A tyrosine near the start of the target chain sits between a patch of greasy side chains and a pair of methionines, and the first helix of an 80-residue minibinder lies across it. The target is a DUF6036 domain-containing protein from Betaproteobacteria. All structures and binding effects here are computed rather than measured, so they may be mistaken.

The target: MFYLDLFRTLQEERVDYVVVGGLAINLHGVERATMDVDLVLAMDEGNLRRFLNAATRLQLKPTLPVPLEALCDAGQLDSWVREKHLIAFSLCSSSPNMPTVDIIVRPAVPFEAMHRNRIEKDIGGVSFRLASIEDLISLKTGTGRKQDASDIEALRVVARVTGKGI

The starting binder: DELVLRYLAYLDALPRFVAWARRRAGPRSERDPPRLRPFRGPGGELNFRFDGLDDPEVDRLARRFARRLRRLIRRLRAAQ

Here is the predicted structure of the unmutated complex.
């Protein structure tokens, strides 16, 4: 159970996170083709180290040829964002058939705002933290990608129908 | 959130499906293994196919899998 084990482990390690991206869009009732998990984390050293413990328990390794601890090196991350246009620090399982877990390293919406607006779900006794429709729209605004424009419109429709205009 | 749990539990079938499809492709798959690729069908609907594997049964199962995911997504939307 990749997904349930992931979120259970994040809870047990007390990782502060919010699920974003295509999975979050699917869970708001919008069709998007994805299997990967996109996360925004609190980027303080304490939370990042708790995430590293969770990643170690899950046997996740970076897809880049770097140590997992590179996620805790803010200067290195800033350099990769600036020079290599890094968007996500991606982790994969040793099993070849598993989805990736992608950490959005410099999200357009700060973690604190997303955490404040998060939707909490209970998935089999495990807490699951989902980004709000408004924050998902904000994350996609200004990217210029056609898929993002379609996602924004679909999310706005869901928000109007539910009365959750955010 | 019973529907969120159902969606995630059904997504957990994907690794097993990929492993099965790769075994069906045989030894050549280890050098260039088939990859499950999401795509949008003619009506813009969520769908899946394998790149590097041309097998009608695999394609049929991938479409069936996508249909079930789409039904769950519609239920999630209706539950909003």
């Amino acid at each position: 159970m990749f997904y349930l084990d992931l979120f259970r482990t994040l809870q047990e390690e007390r990782v502060d996170y919010v699920v974003v991206g295509g999975l979050a869009i699917n869970l708001h009732g919008v069709e998007r083709a994805t299997m990967d998990v996109d996360l925004v984390l609190a980027m303080d050293e304490g939370n990042l180290r708790r995430f590293l413990n969770a990643a170690t328990r899950l046997q996740l390794k970076p897809t880049l040829p770097v140590p997992l601890e590179a996620l805790c090196d803010a200067g290195q991350l800033d350099s990769w964002v600036r020079e290599k246009h890094l968007i996500a620090f991606s982790l994969c399982s040793s099993s070849p058939n598993m989805p990736t877990v992608d950490i959005i390293v410099r999200p357009a919406v700060p973690f604190e705002a997303m955490h404040r607006n998060r939707i909490e779900k209970d998935i089999g006794g495990v807490s699951f933290r989902l980004a709000s429709i408004e924050d998902l729209i904000s994350l996609k605004t200004g990217t210029g990608r056609k898929q993002d424009a379609s996602d924004i419109e679909a999310l706005r429709v869901v928000a109007r129908v539910t009365g959750k205009g955010i | 959130d019973e529907l969120v749990l159902r969606y995630l539990a059904y997504l957990d079938a994907l690794p097993r499906f990929v492993a099965w499809a790769r075994r069906r492709a045989g030894p050549r798959s280890e050098r260039d293994p088939p990859r499950l690729r999401p795509f949008r069908g003619p009506g813009g609907e969520l769908n899946f196919r394998f790149d590097g594997l041309d097998d009608p049964e695999v394609d049929r199962l991938a479409r069936r899998f996508a249909r079930r995911l789409r039904r769950l997504i519609r239920r999630l939307r209706a539950a909003q």

That tyrosine is the target's Tyr3. The binder's two strands run beside the target loop around Glu31, and its second helix meets the target near Asn26 and Gly29. Each mutant is built from the running best, and substitutions always refer to the binder.

Does the L8A, L11M, R70Q mutant gain or lose affinity? Binder Leu8 touches target Tyr3 and Leu23, Leu11 touches Tyr3, and Arg70 lies against Glu31. It is predicted to lose a great deal. No reliable bound structure emerges, but alanine plausibly leaves a hollow beside Tyr3.

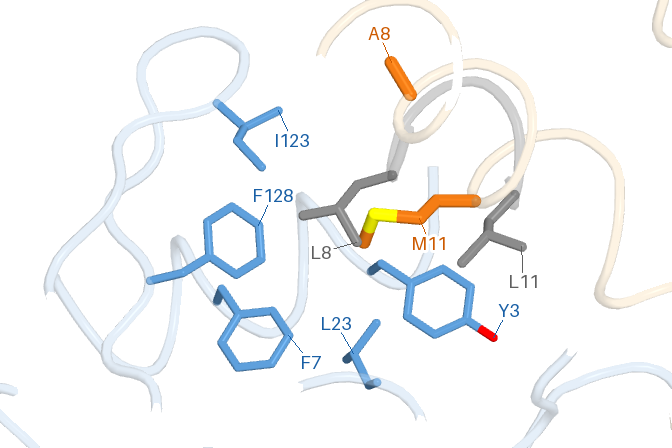
L8A and L11M near target Tyr3, Phe7 and Leu23, with old side chains gray, new ones orange and target residues blue. Each close-up shows one of several predicted models, with close polar atoms joined by dashes; only those that persist from model to model count as bonds in the text.

What do L11S and Q80E do to binding? Binder Leu11 rests on target Tyr3, and the terminal Gln80 on Thr162. They severely impair predicted binding, leaving the pose uncertain. A small polar serine may be poor cover for an aromatic ring, though the new charge could also contribute.

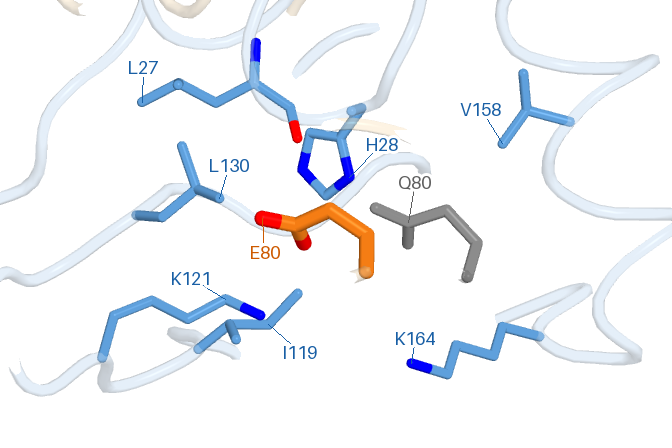
Q80E, laid onto the earlier pose, near target Lys121, Val158 and Lys164.

What's the effect of V4S and L8Y? Binder Val4 nestles among target Leu27, Ile123 and Phe128, next to Leu8 on Tyr3 and Leu23. Negative, and strongly so, in the prediction. Again there is no trustworthy pose. Both substitutions bring hydroxyls to a greasy patch, where burying them is probably costly.

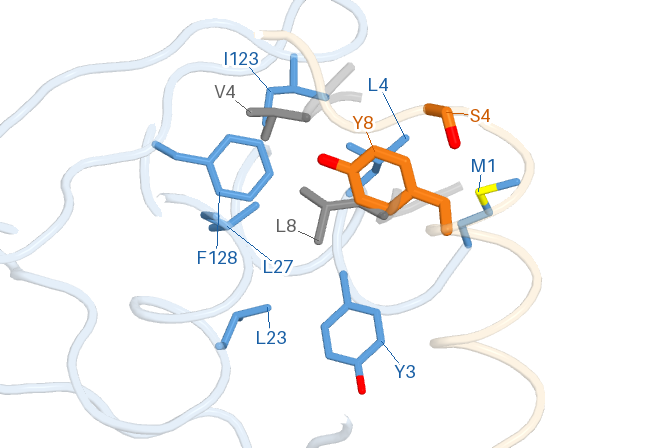
L8Y and V4S near target Tyr3, Leu23, Leu27, Ile123 and Phe128.

Does affinity rise or fall with P15H and V18F? Binder Pro15 touches target Asn97 and Met98, and Val18 touches Asn97. Predicted affinity rises, and this mutant becomes the running best. His15 reaches target Met35, Met98 and Pro99, while Phe18 stays on Asn97. Histidine may fill this space better, and removing a proline may steady the helix.

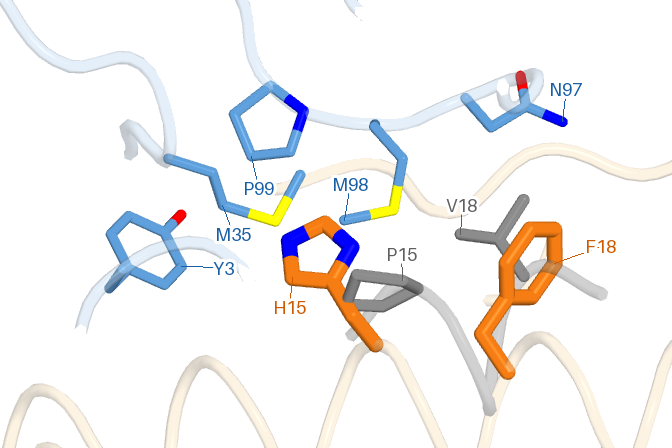
P15H and V18F near target Met35, Asn97, Met98 and Pro99.

How do Y7F and L8F change binding? Binder Tyr7 lies on target Leu23, Asn26 and Leu27, with a hydrogen bond to Asn26, and Leu8 sits among Tyr3, Leu4, Phe7, Leu23 and Phe128. They enhance modelled binding, and both are carried forward. The binder's Phe7 keeps its neighbours without the hydrogen bond, and Phe8 trades target Leu4 for Ile123. Plain aromatic rings seem to suit this hydrophobic surface.

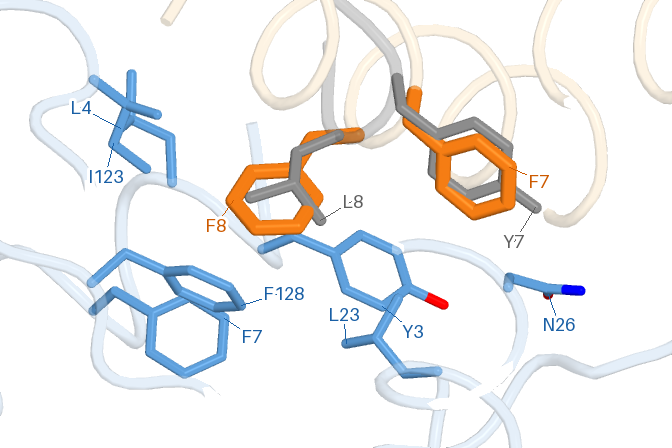
L8F and Y7F near target Tyr3, Leu23, Asn26, Ile123 and Phe128.

What's the effect of P38W and I73Q? Binder Pro38 touches target Ala33, and Ile73 spans Asn26, Gly29, Val30 and Glu31. Negative, by a large computed margin. Trp38 finds no new partner, and Gln73 hydrogen-bonds to Asn26 but lets go of Gly29 and Val30. The bond may not repay the lost packing.

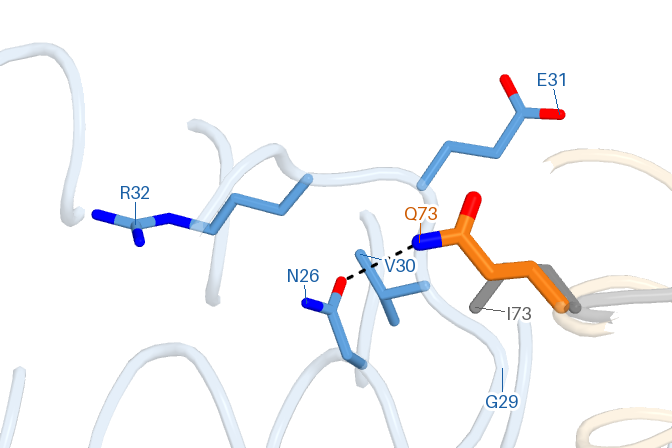
I73Q near target Asn26, Gly29, Val30 and Glu31.

Does the L5I, A78G mutant gain or lose affinity? Binder Leu5 now touches target Leu4, and Ala78 has no steady partner. Neither; predicted affinity is conserved, and the running best stands. Ile5 touches target Ile123 instead, apparently an even trade, and Gly78 makes no lasting contact.

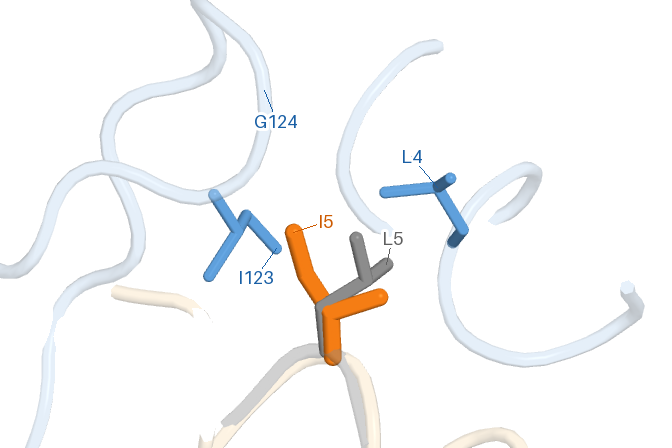
L5I near target Leu4, Ile123 and Gly124.

What do L11I, R70K and R77M do to binding? Binder Leu11 touches target Tyr3, Arg70 touches Glu31, and Arg77 hydrogen-bonds to the Gly29 backbone. They sharply impair it in the model. Ile11 adds target Met35, Lys70 stays on Glu31, and Met77 adds Val158 and Val161 but cannot make the hydrogen bond. Binder Arg40 also loses a salt bridge to Glu31. These polar losses may matter, as may branching at position 11.

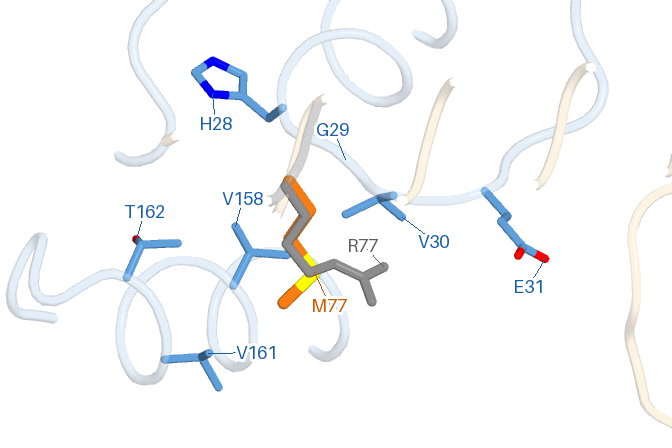
R77M near target Gly29, Val158 and Val161.

What's the verdict on F8V, L11H and D12E? Binder Phe8 fills the patch between target Tyr3 and Phe128, Leu11 touches Tyr3, and Asp12 meets Met1 and hydrogen-bonds to the Phe2 backbone. Negative, with a large predicted drop. Glu12 keeps that bond and His11 still meets Tyr3, but Val8 reaches only Met1 and Tyr3. The vacated patch is a likely cause.

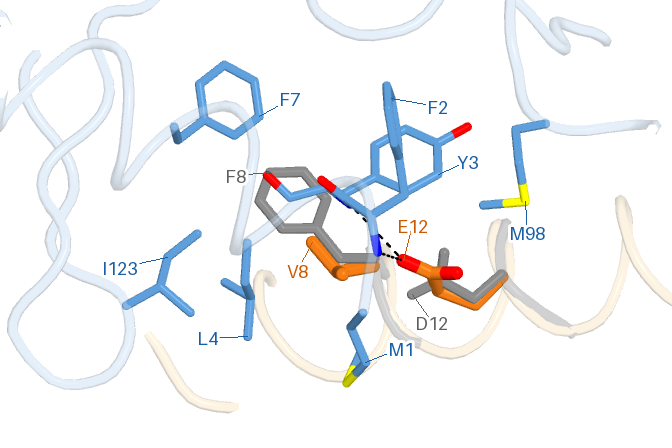
F8V and D12E near target Met1, Phe2, Tyr3, Phe7 and Ile123.

Is affinity gained or lost with D1N, H15Y and R70N? Binder Asp1 forms a salt bridge with target Lys121, and Arg70 touches Glu31. His15 now hydrogen-bonds to Tyr3 and the backbones of Met35 and Asn97. Much of the predicted affinity is lost. Asn70 stays on Glu31, but neutral Asn1 gives up the salt bridge, and Tyr15 makes none of histidine's hydrogen bonds. Either loss could contribute.

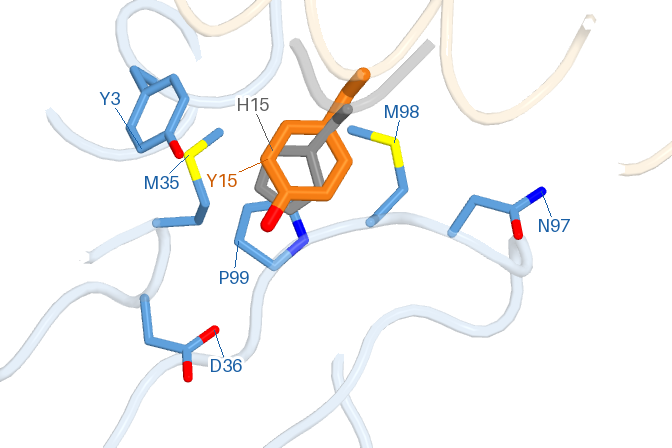
H15Y near target Tyr3, Met35, Asn97, Met98 and Pro99.

What happens to binding with F8L, H15R and F48L? Binder Phe8 occupies the greasy patch, His15 bonds to target Tyr3 and nearby backbone, and Phe48 touches Ala33. Computed binding is essentially unchanged, so the running best stays. Leu8 keeps target Tyr3, Phe7 and Leu23, Arg15 keeps only Met98 and Pro99, and Leu48 just grazes Ala33. The contacts don't explain why so much can be shed.

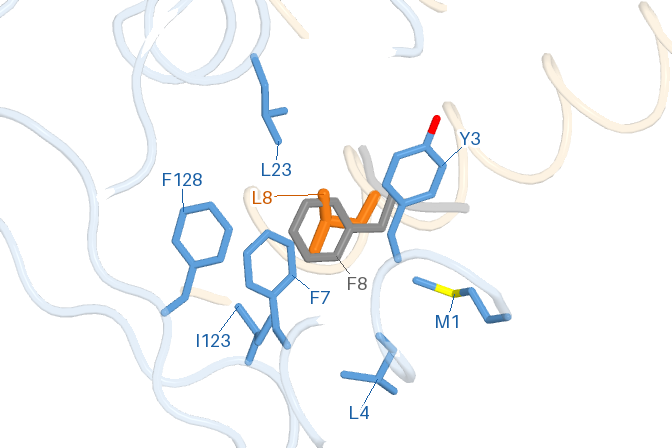
F8L near target Tyr3, Phe7, Leu23, Ile123 and Phe128.

What's the effect of D12Y and L46H? Binder Asp12 bonds to the target's Phe2 backbone, and Leu46 leans on Glu31 and Arg32. Negative, the model says. Tyr12 spreads over target Met1, Phe2, Tyr3 and Met98 but drops the hydrogen bond. His46 bonds to the Glu31 backbone, while binder Arg40 loses its salt bridge. A carboxylate probably suits the target's exposed backbone better than a ring does.

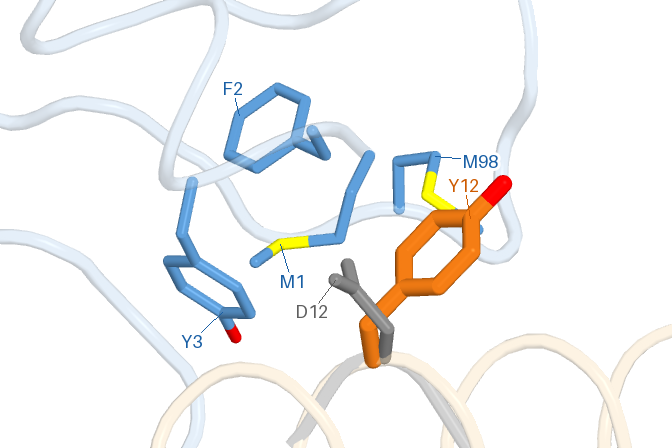
D12Y near target Met1, Phe2, Tyr3 and Met98.

Does the F7L, A19F, I73N mutant gain or lose affinity? Binder Phe7 covers target Leu23, Asn26 and Leu27, Ala19 touches Asn97, and Ile73 lies along Asn26 and Gly29 through Glu31. It is expected to lose affinity. Phe19 adds target Pro96, but Leu7 no longer reaches Leu23, and Asn73 bonds to Asn26 while leaving Val30. As with glutamine there, polar bonding may be a poor replacement for isoleucine's packing.

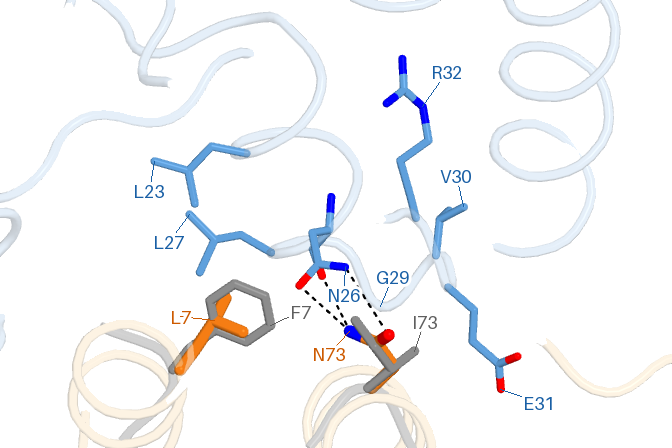
I73N and F7L near target Leu23, Asn26, Leu27 and Val30.

What do A9Q, F18V and R28E do to binding? Binder Phe18 touches target Asn97, while Ala9 and Arg28 have no steady partners. They enhance predicted binding, giving a new running best. Gln9 reaches target Met1, the restored Val18 touches Met35, and Glu28 stays clear. The new packing may help, and the reversion hints that the earlier gain owed more to His15 than to Phe18.

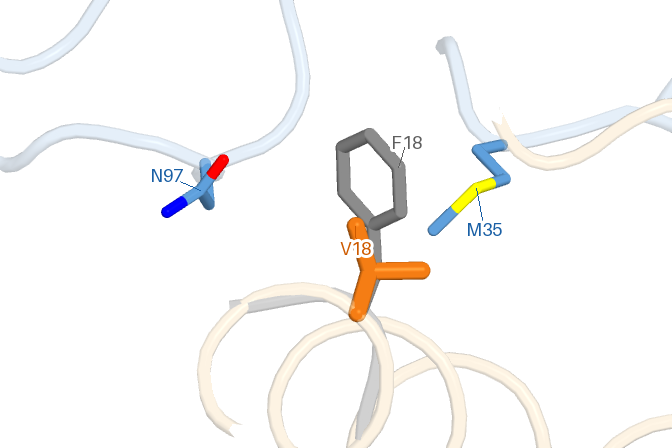
F18V near target Met35 and Asn97.

How do L14A and L76I affect binding? Binder Leu14 touches target Met35, and Leu76 touches Leu27. Negatively, with a steep modelled fall. Both new residues keep those partners, but binder His15 loses its hydrogen bonds to target Tyr3 and Met35. Leu14 may help hold that region in place, though the branched Ile76 could also be responsible.

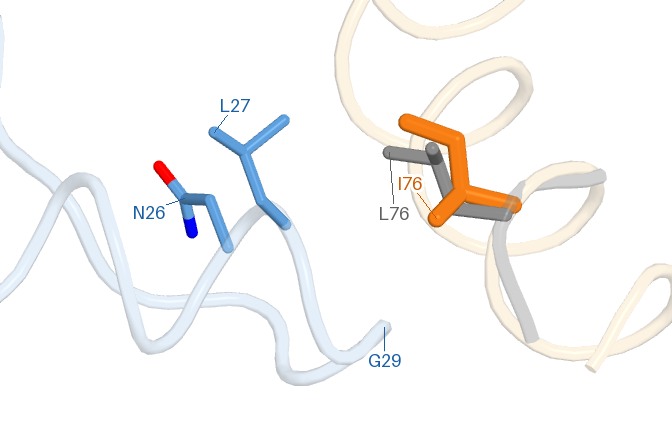
L76I near target Asn26, Leu27 and Gly29.

Does affinity go up or down with L14F and R70K? Binder Leu14 sits on target Met35, and Arg70 on Glu31. Neither; computed affinity holds, and the running best is unchanged. Phe14 and Lys70 keep the same partners, probably because they preserve greasy bulk and positive charge. Binder Arg40 loses its salt bridge here too, so that loss alone is unlikely to explain the earlier drops.

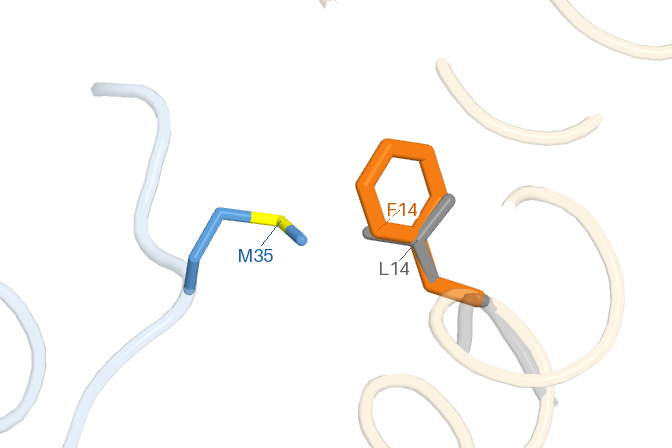
L14F beside target Met35.

What do D1N and F8Y do to binding? Binder Asp1 pairs with target Lys121, and Phe8 sits among Tyr3, Phe7, Leu23, Ile123 and Phe128. They impair it, by prediction. Asn1 keeps its backbone bond to target Asp122 but not the salt bridge, and Tyr8 loses Leu23. The missing charge and a hydroxyl in the greasy patch are both plausible causes.

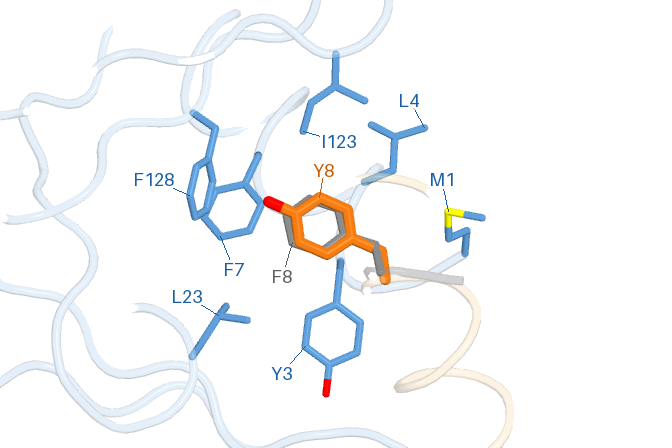
F8Y near target Tyr3, Phe7, Leu23, Ile123 and Phe128.

The best design overall carries Y7F, L8F, A9Q, P15H and R28E, with position 18 back to valine. It is predicted to bind far better than the start, with a confidently modelled interface.

The final binder: DELVLRFFQYLDALHRFVAWARRRAGPESERDPPRLRPFRGPGGELNFRFDGLDDPEVDRLARRFARRLRRLIRRLRAAQ

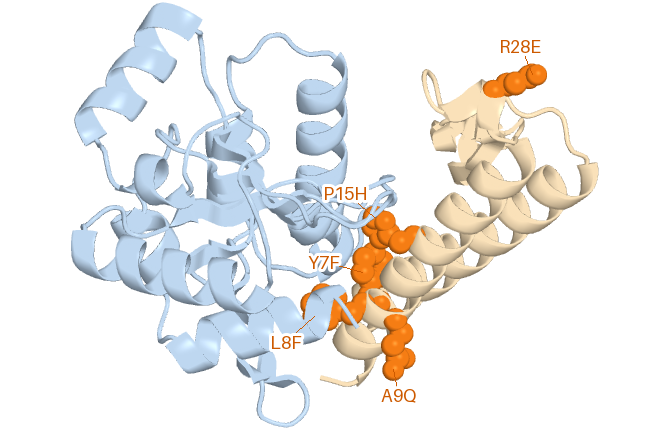
The final complex, with the target pale blue, the binder pale orange and side chains that differ from the start as orange spheres.

What does this target want? Every substitution came with others, so single positions are judged by inference. The predictions favor a hydrophobic face on the binder's first helix, with Val4, Phe7, Phe8 and Leu11 covering the target's Tyr3, Leu23, Leu27, Ile123 and Phe128. Leucine appears tolerable at binder position 8, while small or hydroxyl-bearing residues there appear only in losing mutants, as does every replacement of Leu11. Beside target Met35, the predictions favor leucine or phenylalanine at binder position 14 and histidine at 15, although arginine can be accommodated at 15.

Around that core, they favor binder Asp1 against target Lys121, Asp12 against the Phe2 backbone, Arg77 against the Gly29 backbone, and arginine or lysine at 70 near Glu31. On the binder's second helix, they favor keeping Ile73 and Leu76. The changes to avoid, by these predictions, are shrinking the hydrophobic core, putting polar groups into it, and giving up an aspartate at its rim.